Fitting a nanobody to a Verrucomicrobiales carrier domain

This site on a carrier domain-containing protein from Verrucomicrobiales poses a mixed chemical problem. Its helices expose methionines and leucines among charged and polar groups, so a binder must cover a greasy patch without leaving buried polar atoms unpaired. None of these nanobodies has been made or assayed; structures and binding outcomes alike are computed.

Target sequence: MPQAPITPDSVIELLTSEHILEPQEPIAPDTDLFTLGLDSMAMMQLLLQIEERFRLSVSPAEMTRDRFATAGALASFLGEKRRLAA

Starting nanobody: EVQLVESGGGLVQPGGSLTLSCAASGFNFRLSDVAWYRQAPGKKRELVAGIYSDGTLHYMDSVKGRFTISRDNAKNSVYLQMNSLRAEDTAVYYCATFQELLDAGGIETFFFLWGQGTLVTVSS

In silico complex, binder last:
Amino acid sequence: MPQAPITPDSVIELLTSEHILEPQEPIAPDTDLFTLGLDSMAMMQLLLQIEERFRLSVSPAEMTRDRFATAGALASFLGEKRRLAA
Amino acid sequence: EVQLVESGGGLVQPGGSLTLSCAASGFNFRLSDVAWYRQAPGKKRELVAGIYSDGTLHYMDSVKGRFTISRDNAKNSVYLQMNSLRAEDTAVYYCATFQELLDAGGIETFFFLWGQGTLVTVSS
């Protein structure tokens, strides 16, 4: 089965289409997501959507603030995680 | 052992009430943000209500005025009082917790945990 692509744009689409963040302006790959309201409630929702859409489970040991700080950083982390699982 | 254990689910008639409980163990509960999520059959899991470690509250619009979240740090517990229940509230309810940590190397990390869920059925 083809896997959903993991790019900054697909992460941005996930964040907005699932209403994890409600930005007033479009999110860029380098936009600080925590400043936009990626708090604990949003983070847990994001992890659920990552598992559903990208088929990846992120453990607490893998989570660092810099990996989740931007759509670009998150896409890079998830892409590497997928590559290593292959 | 680090865990969250939900209880209090069951079968209730429309208009009825239930209290859900979430008991935490094995971590610093006082510093955690805690929320209730729910997942109805065929639907995505959604946030219902949350209580931050600083006491700030959050509710989804459809439950405002009917549901109340509260915490008792001395008992390491969070509660969801659900009143005026409707058929659309039928779901498995999950307790979840989240906190930011700073590891020994100075790297900011996160701790999170889901409970196994408790079923609420609102039967007409």
């Amino acid at each position: 089965m083809p896997q959903a692509p993991i790019t900054p744009d697909s992460v941005i689409e996930l964040l907005t289409s699932e209403h994890i963040l409600e930005p007033q302006e479009p999110i860029a790959p380098d936009t600080d997501l925590f400043t936009l309201g990626l708090d604990s409630m949003a983070m847990m929702q994001l992890l659920l959507q990552i598992e559903e859409r990208f088929r990846l489970s992120v453990s607490p040991a893998e989570m660092t603030r810099d990996r989740f700080a931007t759509a670009g950083a998150l896409a890079s982390f998830l892409g590497e995680k997928r590559r290593l699982a292959a | 052992e680090v865990q969250l254990v939900e209880s209090g689910g069951g079968l209730v008639q429309p208009g009825g009430s239930l209290t859900l409980s979430c008991a935490a163990s094995g971590f610093n509960f006082r510093l955690s943000d805690v929320a209730w999520y729910r997942q109805a059959p065929g639907k995505k899991r959604e946030l219902v209500a949350g209580i931050y470690s600083d006491g700030t509250l959050h509710y989804m619009d459809s439950v405002k005025g009917r549901f109340t979240i509260s915490r008792d740090n001395a008992k390491n517990s969070v509660y969801l009082q659900m009143n005026s229940l409707r058929a659309e509230d039928t779901a498995v309810y999950y307790c979840a917790t989240f906190q930011e940590l700073l590891d020994a190397g100075g790297i900011e990390t996160f701790f999170f945990l889901w409970g196994q869920g408790t079923l609420v059925t609102v039967s007409s």

Numbering runs sequentially along each chain, not by an antibody scheme. Each mutant is built on the current lead, initially the starting nanobody, and compared with it.

1. I107H replaces a CDR3 isoleucine that rests against target T64. The predicted consequence is preserved binding, and the current lead stands. Histidine finds no steady partner on the target, which suggests that the original contact contributes little.

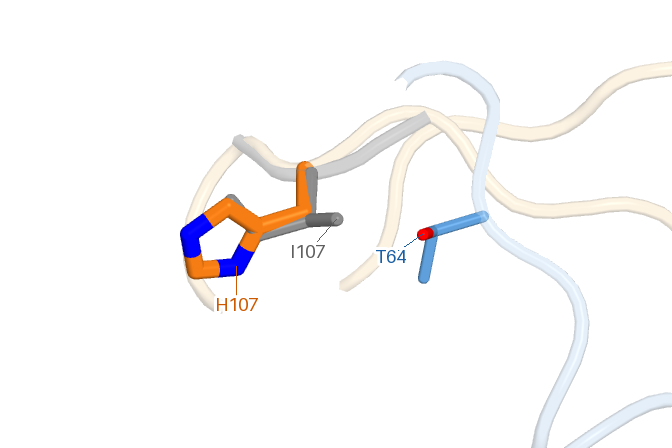
I107H beside target T64, with the old side chain gray, the new one orange and target residues blue. Each close-up shows one of several predicted models, with close polar atoms joined by dashes; the discussion ignores those that don't recur across predictions.

2. F112L removes a CDR3 ring that lies against target M44, L47, S59, P60 and M63. The mutant shows parity in predicted affinity and is not kept. Leucine reaches only target M44 and L47, but a new backbone hydrogen bond between binder F110 and target M63 may compensate.

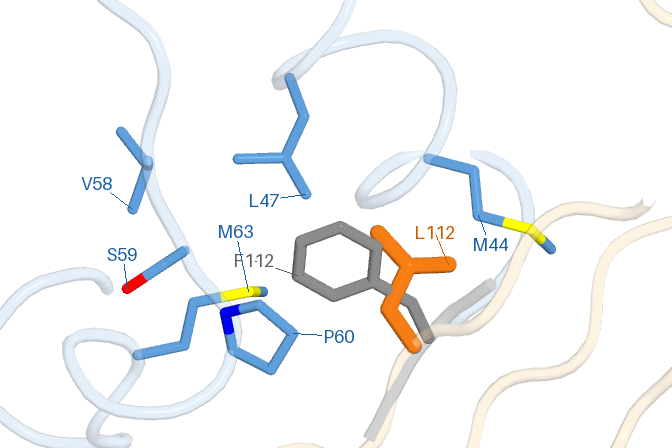
F112L with target M44, L47, V58, S59, P60 and M63.

3. T109I changes a CDR3 threonine that only grazes target M63 and T64. In this binder, it leaves predicted binding about the same, so threonine stays. Isoleucine settles against target T64, while binder F110 rearranges its contacts and binder F112 leaves target S59 and P60. These gains and losses may cancel.

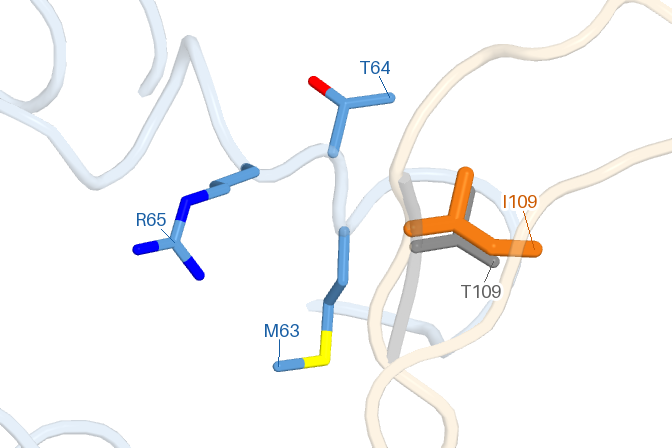
T109I with target M63, T64 and R65.

4. D33L replaces the CDR1 aspartate hydrogen-bonded to target S40. The computed result is essentially unchanged binding, and the mutation is dropped. Leucine contacts target S40, M41 and M44, and binder Y37 gains a hydrogen bond to target Q45, plausibly offsetting the lost bond.

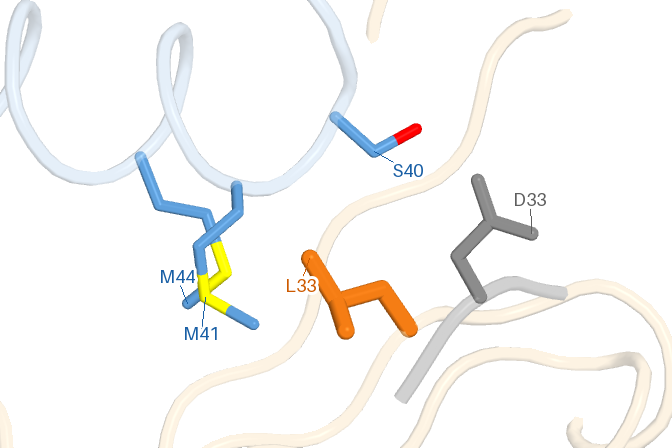
D33L with target S40, M41 and M44.

5. T109R puts a long, charged side chain where threonine skims target M63 and T64. The mutant gains predicted affinity and becomes the current lead. Arginine lies against target T64 and hydrogen-bonds to the backbone of target A61. The backbone bond from binder F110 to target M63 also forms, but it appears in the neutral F112L and T109I mutants too, so the A61 bond is the likelier cause.

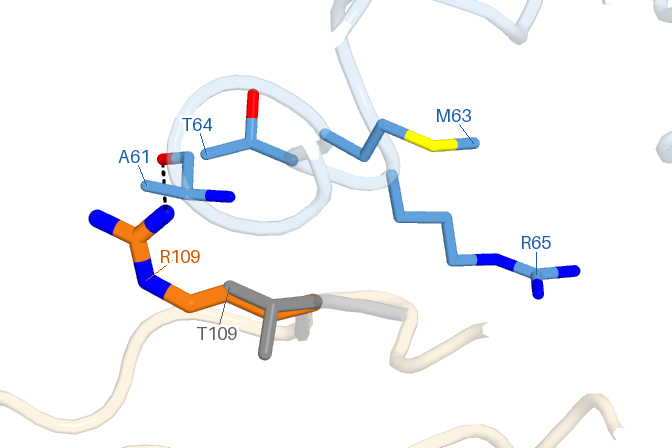
T109R with target A61, M63, T64 and R65.

6. A96S adds a hydroxyl at the base of CDR3, where alanine has only glancing contact with target M44. In this binder, it boosts predicted binding and joins T109R in the current lead. Serine is just as marginal against target M44, so the contacts do not explain the gain.

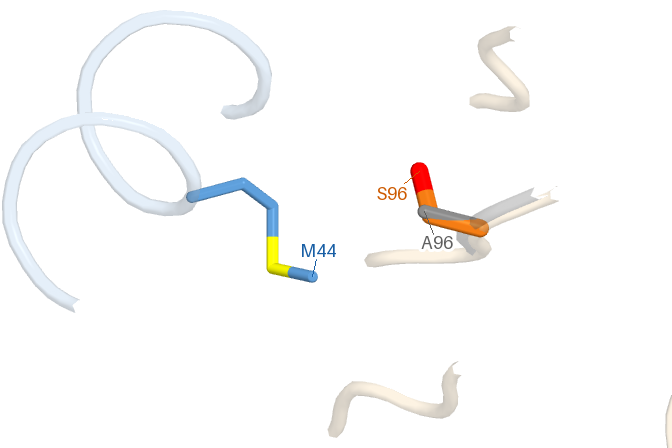
A96S near target M44.

7. R109T restores threonine in place of the arginine that engages target A61 and T64. The predicted consequence is weakened binding, so arginine stays. The bond to target A61 disappears, as does the backbone bond between binder F110 and target M63. Arginine apparently still contributes with binder S96 present.

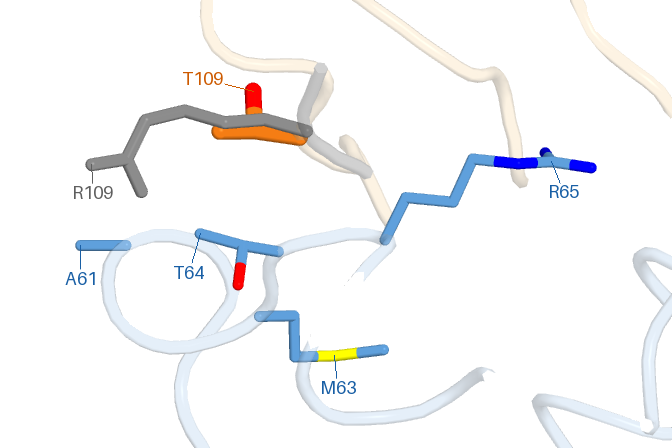
R109T with target A61, M63, T64 and R65.

8. R109I exchanges that same arginine, bonded to target A61, for a branched hydrocarbon. The mutant loses predicted affinity and is set aside. Isoleucine merely brushes target M63 and T64, although binder F110 keeps its backbone bond. This again points to arginine's reach and its ability to donate a hydrogen bond.

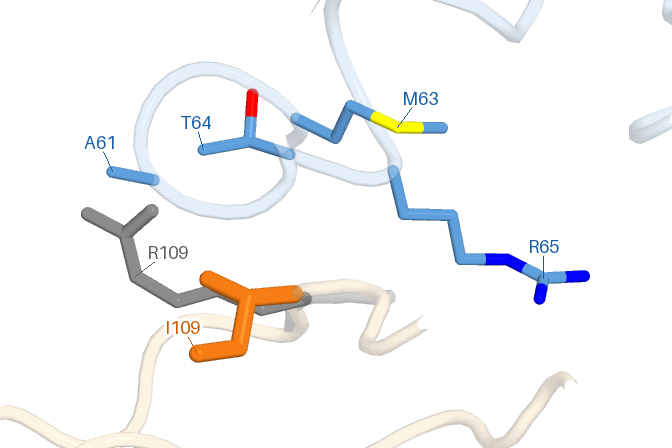
R109I with target A61, M63, T64 and R65.

9. Y52F takes the hydroxyl off a CDR2 tyrosine that hydrogen-bonds to target D39 and leans on both it and target M41. In this binder, the mutation has little predicted effect, and tyrosine stays. Phenylalanine still touches both residues, so the hydrogen bond seems dispensable, perhaps because water can replace it.

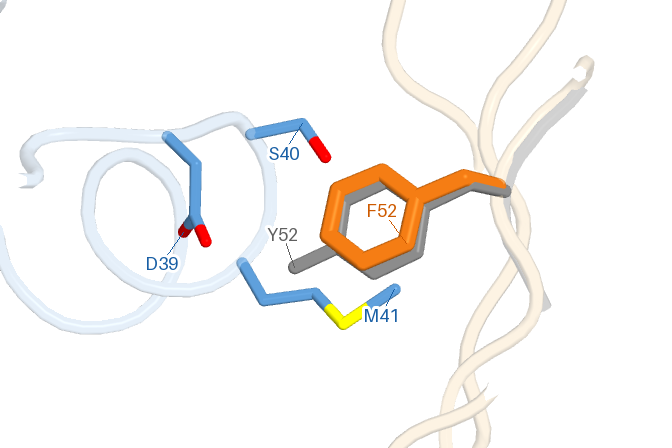
Y52F with target D39, S40 and M41.

10. F112V puts valine in place of the ring spanning target M44, L47, S59, P60 and M63. The modelled result is weaker binding, and the current lead stands. Valine retains only target M44 and M63. Leucine also sheds contacts, without penalty in the starting design, so valine's shorter, beta-branched shape may be the difference.

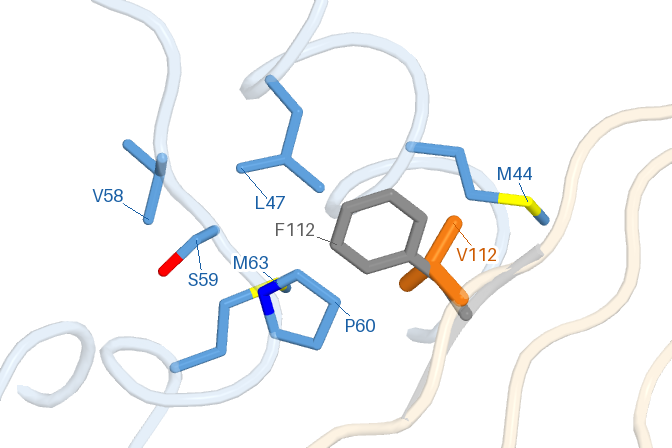
F112V with target M44, L47, V58, S59, P60 and M63.

11. F98K substitutes lysine for the CDR3 phenylalanine seated against target S40, M43 and M44. The mutant suffers a large loss of predicted affinity and is discarded. Lysine contacts only target S40, and the binder's framework loses the Y37 bond to target M41 and the R45 contact with target L48. A charge among these methionines probably costs much to desolvate.

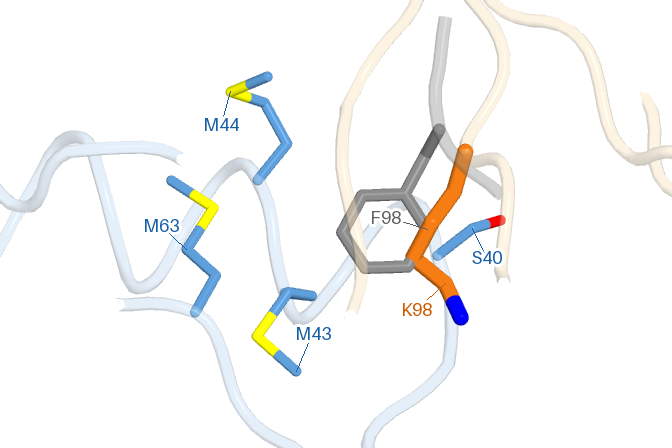
F98K with target S40, M43, M44 and M63.

12. F112Y adds a hydroxyl to the ring covering target M44, L47, S59, P60 and M63. In this binder, it improves predicted binding and enters the current lead. Tyrosine keeps those contacts except target S59 and hydrogen-bonds to the backbone of target V58. Anchoring the ring to this loop apparently outweighs the loss of binder Y37's bond to target M41.

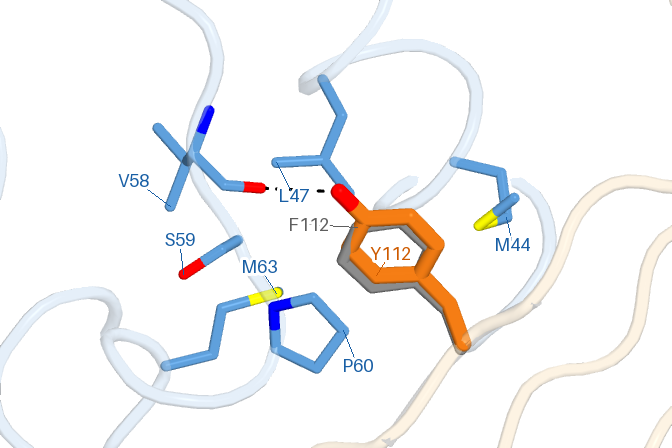
F112Y with target M44, L47, V58, S59, P60 and M63.

13. Y112M replaces that tyrosine, bonded to target V58 and resting on target M44, L47, P60 and M63. The predicted consequence is greatly weakened binding, so tyrosine stays. Methionine holds target M44, L47 and M63 but loses P60 and the V58 bond. A flexible chain probably cannot stand in for a rigid ring with a polar tip.

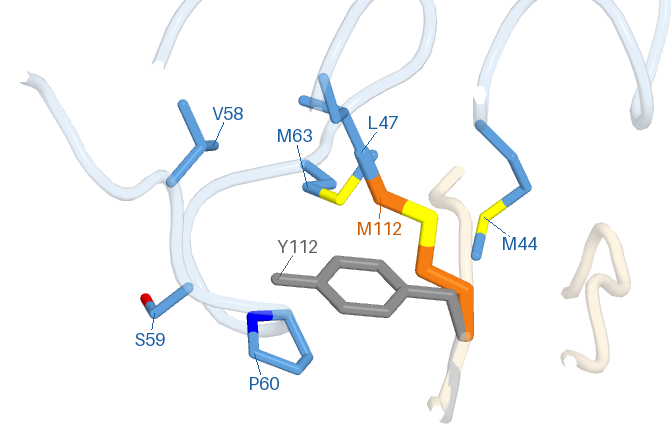
Y112M with target M44, L47, V58, S59, P60 and M63.

14. F98L places leucine where phenylalanine meets target S40, M43 and M44. The mutant roughly matches the current lead in predicted affinity and is not adopted. Leucine touches the same residues, suggesting that nonpolar bulk matters here more than aromaticity.

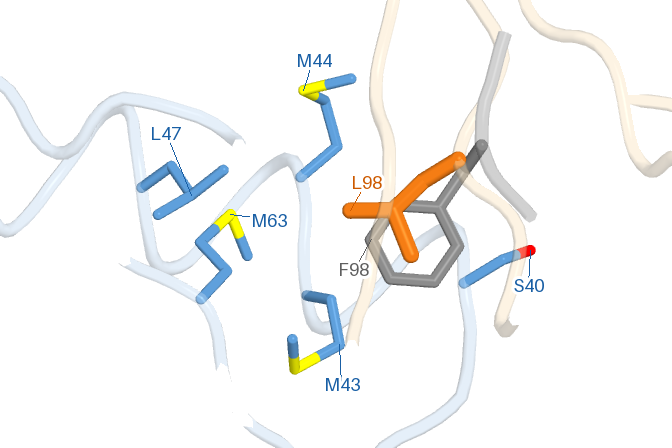
F98L with target S40, M43, M44, L47 and M63.

15. I51R changes a CDR2 isoleucine that scarcely reaches target M41. In this binder, it does not appreciably alter predicted binding and is not kept. Arginine is equally peripheral, so the target probably feels little of the change.

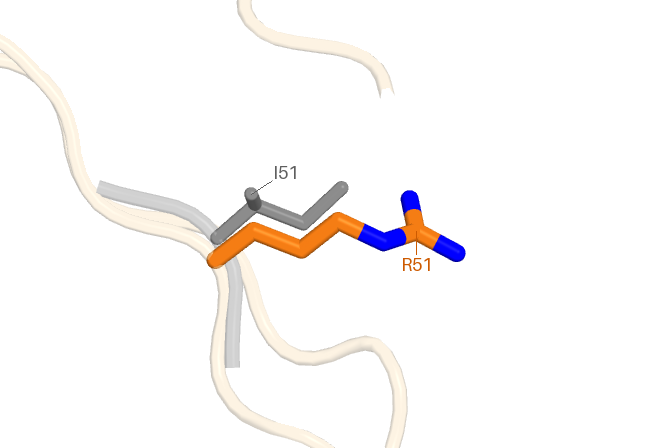
I51R, with no target residue close enough to be drawn.

16. F98Y adds a hydroxyl to the ring against target S40, M43 and M44. The computed consequence is weakened binding, and phenylalanine stays. The contacts are unchanged and do not explain the loss. Possibly the hydroxyl is buried without a partner, which would fit leucine's tolerance and lysine's penalty.

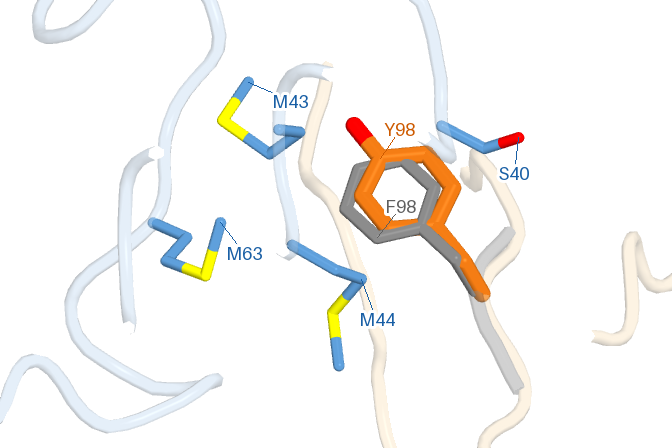
F98Y with target S40, M43, M44 and M63.

The best design overall carries A96S, T109R and F112Y. It is predicted to bind far better than the starting nanobody, and its interface is modelled with confidence.

Final sequence: EVQLVESGGGLVQPGGSLTLSCAASGFNFRLSDVAWYRQAPGKKRELVAGIYSDGTLHYMDSVKGRFTISRDNAKNSVYLQMNSLRAEDTAVYYCSTFQELLDAGGIERFFYLWGQGTLVTVSS

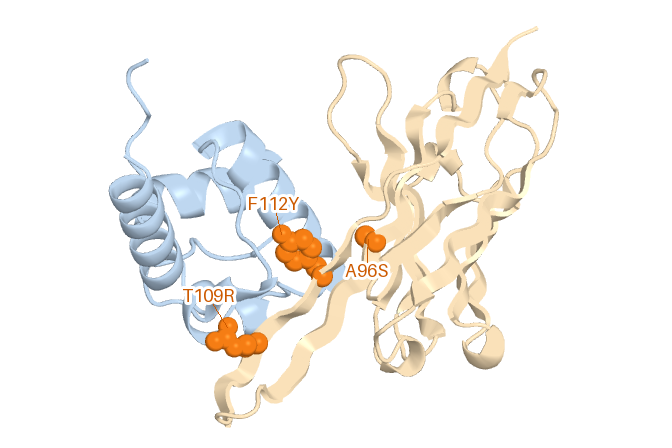
The final complex, with the target pale blue, the binder pale orange and side chains that differ from the start as orange spheres.

The predictions favor a nonpolar CDR3 core edged by hydrogen bonds to the target's backbone. Binder F98, F110 and Y112, with framework W114, together cover target M43, M44, L47, L48 and M63. Binder E100 and E108 form salt bridges with target R65, although they, like binder F110 and W114, are never varied here.

Binder position 98 suits phenylalanine or leucine. Position 112 does best with tyrosine, which covers the nonpolar patch and bonds to target V58, and position 109 with arginine, which reaches target A61. Serine is favored at 96 for no evident reason, while 33, 51, 52 and 107 each tolerate the substitution tried. For predicted affinity, avoid lysine or tyrosine at 98, valine or methionine at 112, and trading arginine at 109 for threonine or isoleucine.